Tuning a minibinder against a cupin protein

The target is a cupin type-2 domain-containing protein from Planctomycetaceae.

Target sequence: MSQVSEEVVHGQGYDCFAAGPMESWMRFRLSPPETPLPTRGKYFLRKYLNSDGLEMSINTLPAGREMPFVHRHKENDEIYFVIQGQGQFQAGTDVFDVSEGFFIRLSPEVPRVWRNNSEEPLYYLVIQYRADSCVTGTIQDGERLEDHPIAWREGPEDDAPHGS

Starting binder sequence: EEEEEEEELGPLTLEEAVALLKSKGFSDEEIEEFKEFVAAMKEKLKDKSPEEKREQAKATLMWGYPVPGKNRPAAAYAKLFLAVIQ

The predicted pose of the binder on its target:
């Protein structure tokens, strides 16, 4: 149940989450206090990444499974990104196929439901955020640093996930 | 309002819900999974009030607990589940 804490590293101004290979994502358990049974195949990362600006989940939908209800959101936009696999997505009354590399943005009020009508797992991200939260965007929010040296190592770090 | 509060089915026995699942074309394997899901939920909720049972069973589905994807609406599976858990 607490396996997630071993995947998390917190540094000075950065946070890492090591989800591992997608085939292993079903190991994560989501246990909200209002549900008596844990859910597999959906896991939220905001708390572990300290991401106050957005929420994100890693998702696995097994072959032949579907979401049980159509739903929508009250305030957040969502982006879905299909990492691997294929399925069907309904946005409002429009139904379309989705597959690897497909992105969907939904305004909060748009009803949504999706399924994996294939023989293989469907892996995807879901990102929730407030519209208008992005300041500038692109590389224009970036700033070159001239006084911070680059410190590459000669090879990969040892077995420690961070700080080696 | 795209999906009103579903008219809740009155309480059903597990046997009645299984019969309805069969009539909707769910496989024996899907029905066995339904029975296991109901049993696990009832055990977790055994000490809860009827209102708590309804709310927590609904919450489980609303958090996106995936269900077998027969080409009928998933709402039918979810309605039968909720009717048995009451």

All the structures and binding effects described here come from computation, not from measurement.

What does W63S, in the binder's fourth helix, do to the starting design? Prediction: affinity is about unchanged, so the start remains the current lead. The tryptophan lies against target L30, P32, E34, T35 and F44 and hydrogen-bonds to E34. Serine trades all that for a hydrogen bond to target T39. Binder K70 also picks up target G64, E66 and N117, which may offset the loss.

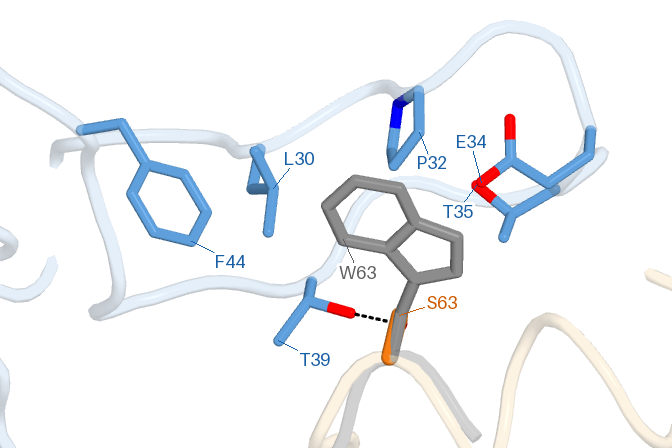
W63S beside target L30, P32, E34, T35, T39 and F44, with the old side chain in gray, the new one in orange and target residues in blue. Each close-up shows one of several predicted models, with close polar atoms joined by dashes; the discussion ignores those that don't recur across predictions.

How does T60Q, in the same helix, compare? Prediction: it outperforms the start by a wide margin in silico and becomes the current lead. Threonine touches target T35, whereas the longer glutamine rests against P36 and L37 and hydrogen-bonds to the L37 backbone. Binder E33, G64 and Y65 also gain polar contacts with target R40. An amide that can reach the backbone plausibly helps hold this target loop in place.

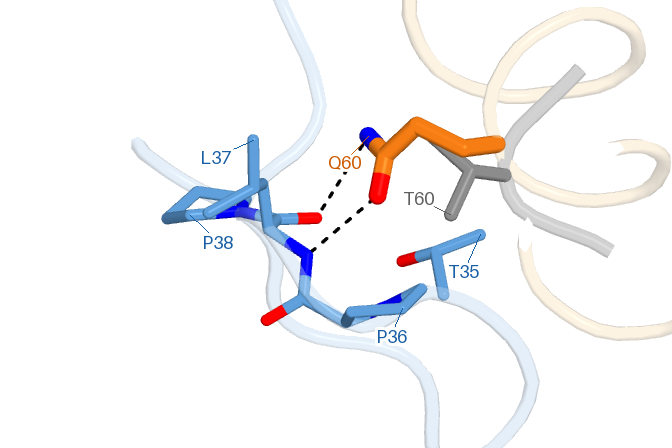
T60Q with target T35, P36, L37 and P38.

What happens to W63S with Q60 in place? Prediction: affinity is lower, and W63 stays. In the current lead, the tryptophan contacts target H71. Serine again bonds to target T39, but binder E33, G64 and Y65 lose contacts with target R40. The start has no such contacts to lose, which may be why the same mutation costs more here.

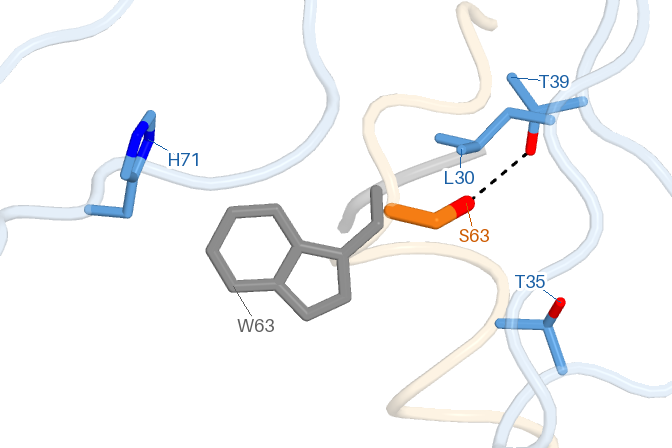
W63S among target L30, T35, T39 and H71.

Does K58L, also in helix 4, change anything? Prediction: the variant is level with the current lead by the score and is not kept. Lysine only grazes target F69, while leucine settles against the ring. Binder M62 and A78 gain contacts with target F69 and P68, respectively, and binder A59 loses target E34. The added hydrophobic contact brings no evident net benefit.

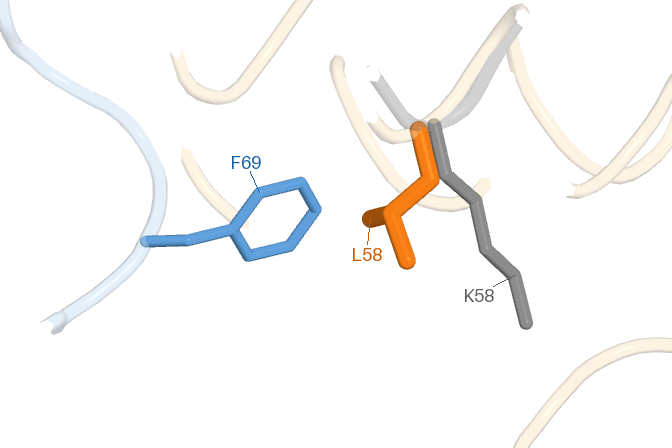
K58L next to target F69.

What about V67A, in the binder loop after helix 4? Prediction: it underperforms badly in silico. Both residues form a backbone hydrogen bond with target E66, but alanine lacks the branches that valine rests on target P68. Polar contacts with target R40 disappear too. The backbone pairing seems to need support from a nonpolar side chain, and V67 is retained.

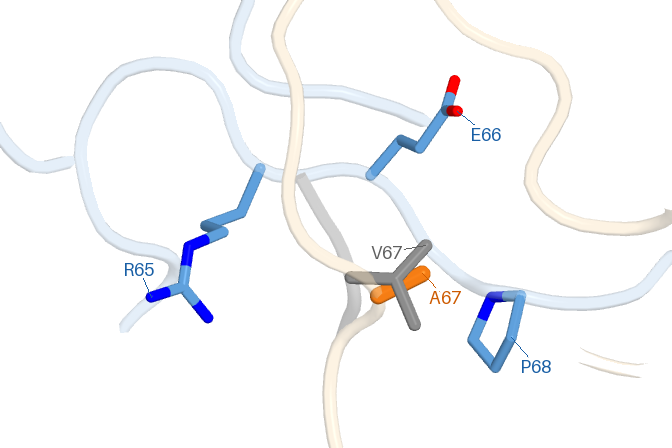
V67A alongside target R65, E66 and P68.

How does the neighboring loop mutation P66A fare? Prediction: it roughly ties the current lead in silico and is set aside. Proline's contact with target L61 gives way to a backbone hydrogen bond with target R65. Meanwhile, binder E33, G64 and Y65 lose their polar links to target R40, so gain and loss may cancel.

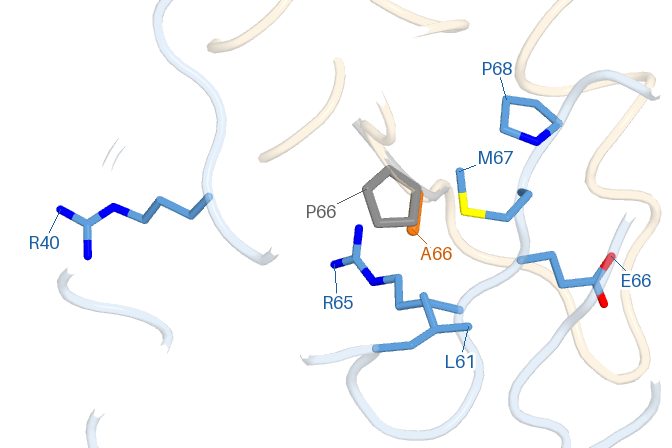
P66A with target R40, L61 and R65 through P68.

What is the effect of Q56Y in helix 4? Prediction: affinity is far lower than for the current lead. Glutamine sits against target P36. The tyrosine variant cannot be placed reliably on the target, so there are no trustworthy new contacts to explain the drop.

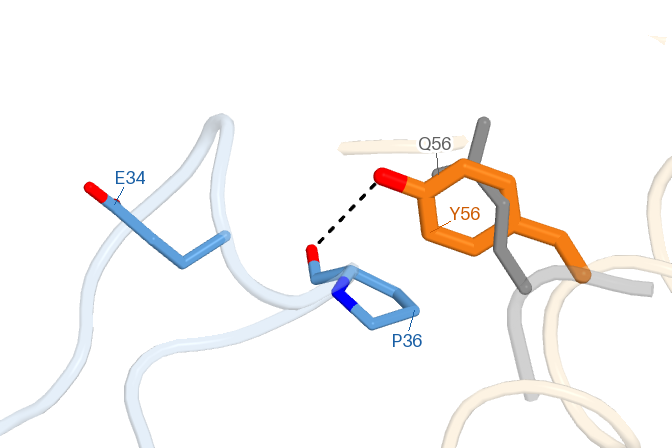
Q56Y shown with target E34 and P36.

Where does the binder's helix 4 mutation L61M land? Prediction: it is inferior by the score, so leucine stays. Both side chains contact target F69, and in the variant binder M62 and A78 reach that ring too. The contacts alone do not explain the decline, though branched leucine may fit better than flexible methionine.

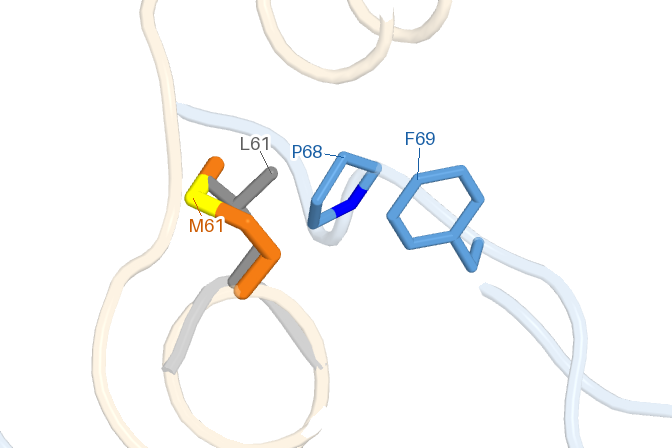
Binder L61M beside target P68 and F69.

What does P66G do in the binder loop? Prediction: the variant outperforms the current lead in silico and replaces it, giving T60Q+P66G. Like alanine, glycine exchanges the contact with target L61 for a backbone hydrogen bond to target R65, so that bond alone is unlikely to explain the gain. Here, however, binder Y65 keeps its hydrogen bond to target R40 and adds contacts with M26, P62 and R65, although binder E33 and G64 still lose R40. Glycine's backbone freedom may let the adjacent tyrosine settle more fully onto the target.

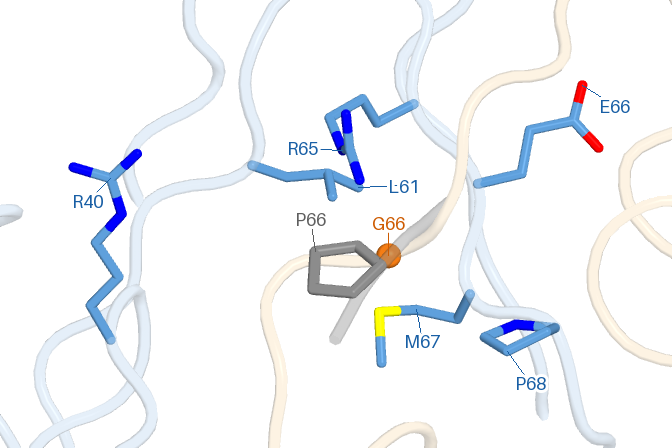
P66G with target R40, L61 and R65 through P68.

How does Q56Y behave on this new background? Prediction: it is far inferior by the score. Tyrosine scarcely reaches target P36, where glutamine makes solid contact. Binder A59 also loses target E34, and binder W63 loses target T35. The bulky ring may disturb the way helix 4 meets this target loop.

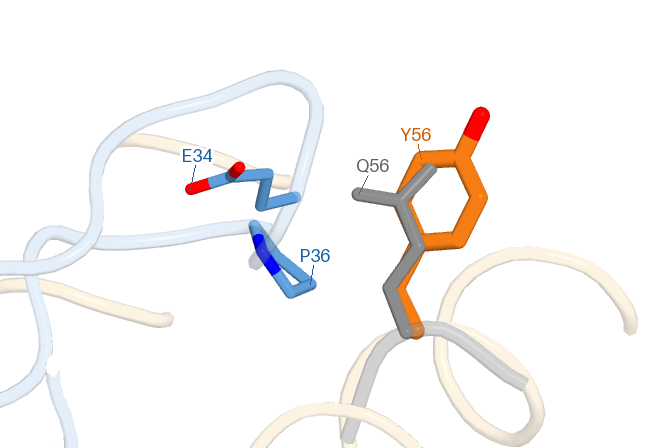
Q56Y near target E34 and P36.

What follows from L61S in the binder? Prediction: affinity is much lower. Serine still touches target F69, and binder Y65 and A78 even gain contacts, so the pattern of contacts offers little explanation. A small polar side chain is probably a poor partner for a phenyl ring. Together with L61M, this suggests that both leucine's shape and its hydrophobicity matter.

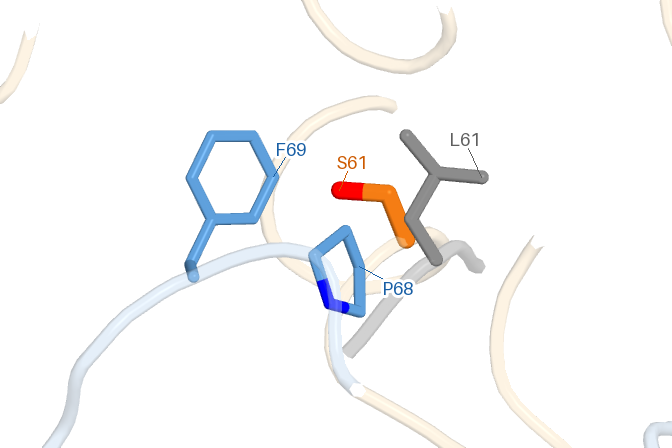
Binder L61S beside target P68 and F69.

How does E33K, in the binder's third helix, compare? Prediction: it underperforms the current lead heavily in silico. Glutamate forms a salt bridge with target R65, while lysine finds no lasting partner. Reversing the charge removes an attraction and probably introduces repulsion from the arginine. New contacts elsewhere, including binder W63 with target K42, do not appear to compensate.

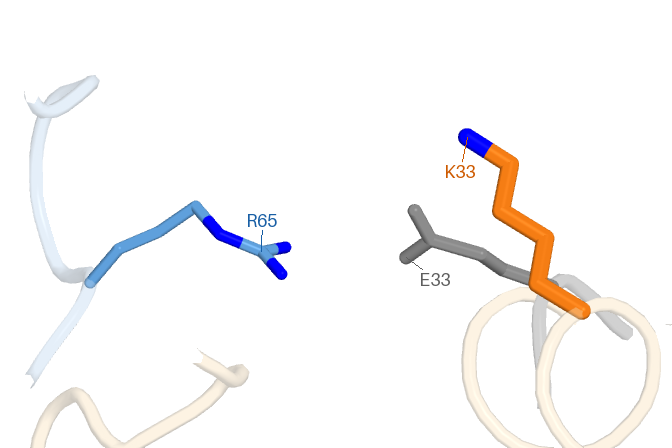
E33K and target R65.

What about A78F, in helix 5? Prediction: this variant is inferior by the score. Alanine just brushes target P68, whereas phenylalanine covers both P68 and F69. However, binder L61 loses target F69, and binder K70 loses its backbone hydrogen bond to target E66. The large ring may displace useful interactions, even though binder W63 gains target E34 and T39.

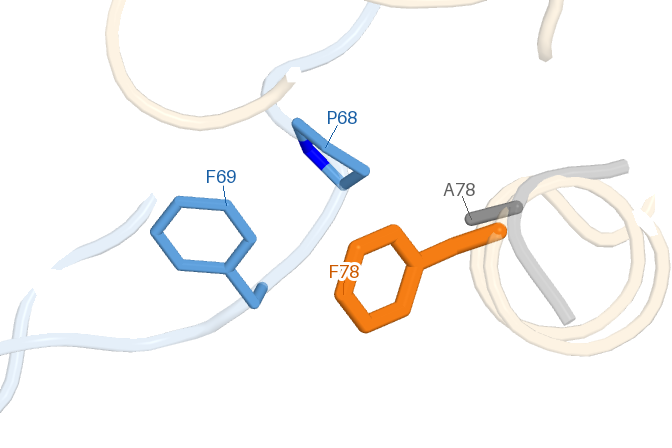
A78F next to target P68 and F69.

What does Q60I do in helix 4? Prediction: affinity is far lower, and glutamine stays. Q60 lies against target P36 and L37 and bonds to the L37 backbone, but the isoleucine variant yields no dependable bound structure for comparison. Isoleucine cannot form that side-chain hydrogen bond and, like the original threonine, branches close to the backbone. Both results suggest a need for reach combined with a polar tip.

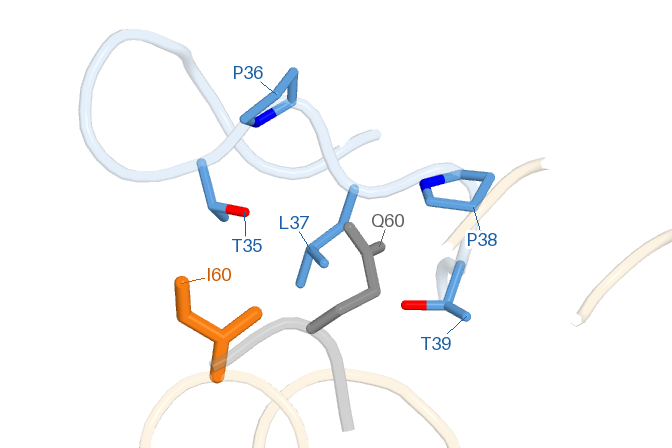
Q60I with the target loop from T35 to T39.

How does A59R, one position earlier, fare? Prediction: it underperforms in silico, leaving the current lead unchanged. Alanine and arginine both touch target E34, and no salt bridge appears despite the opposite charges. Binder W63 gains target K42, and binder Y65 gains a backbone bond to target R40, so the contacts leave the decline unexplained.

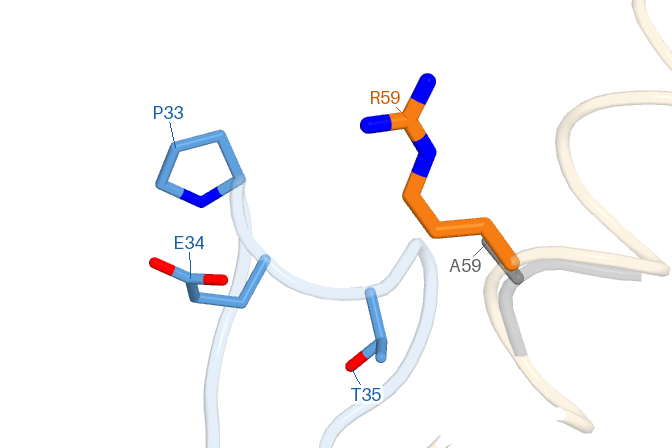
A59R beside target P33, E34 and T35.

The best design overall is T60Q+P66G, with a confidently modelled interface and a predicted affinity far higher than that of the start.

Final binder sequence: EEEEEEEELGPLTLEEAVALLKSKGFSDEEIEEFKEFVAAMKEKLKDKSPEEKREQAKAQLMWGYGVPGKNRPAAAYAKLFLAVIQ

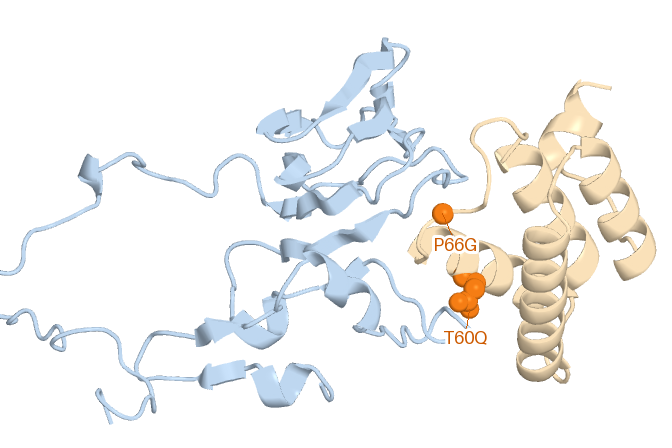
The final complex, with the target in pale blue, the binder in pale orange and the side chains that differ from the start as orange spheres.

So what does this target want from a binder? The predictions favor a close grip on the target loop around P36 and L37. Binder F37, A40, M41, K44 and L45 supply packing from helix 3, though none is tested by mutation. From helix 4, glutamine at 60 reaches the target backbone and is strongly preferred to threonine or isoleucine. Glutamine is favored over tyrosine at 56, and alanine over arginine at 59. Once Q60 is present, tryptophan is preferred to serine at 63, where it ends up against target L30, P32, T35 and F44.

Along the target stretch from G64 to F69, the predictions favor an acidic side chain at binder 33 for target R65, leucine at binder 61 for target F69, and valine at binder 67 for target P68. The binder loop forms backbone hydrogen bonds with this stretch and does best with glycine at 66, beside a well-seated Y65. The changes to avoid are a positive charge at binder 33, serine or methionine at 61, trimming 67 to alanine, and a bulky ring at 78. Extra contact with target F69 is not enough by itself to raise predicted affinity.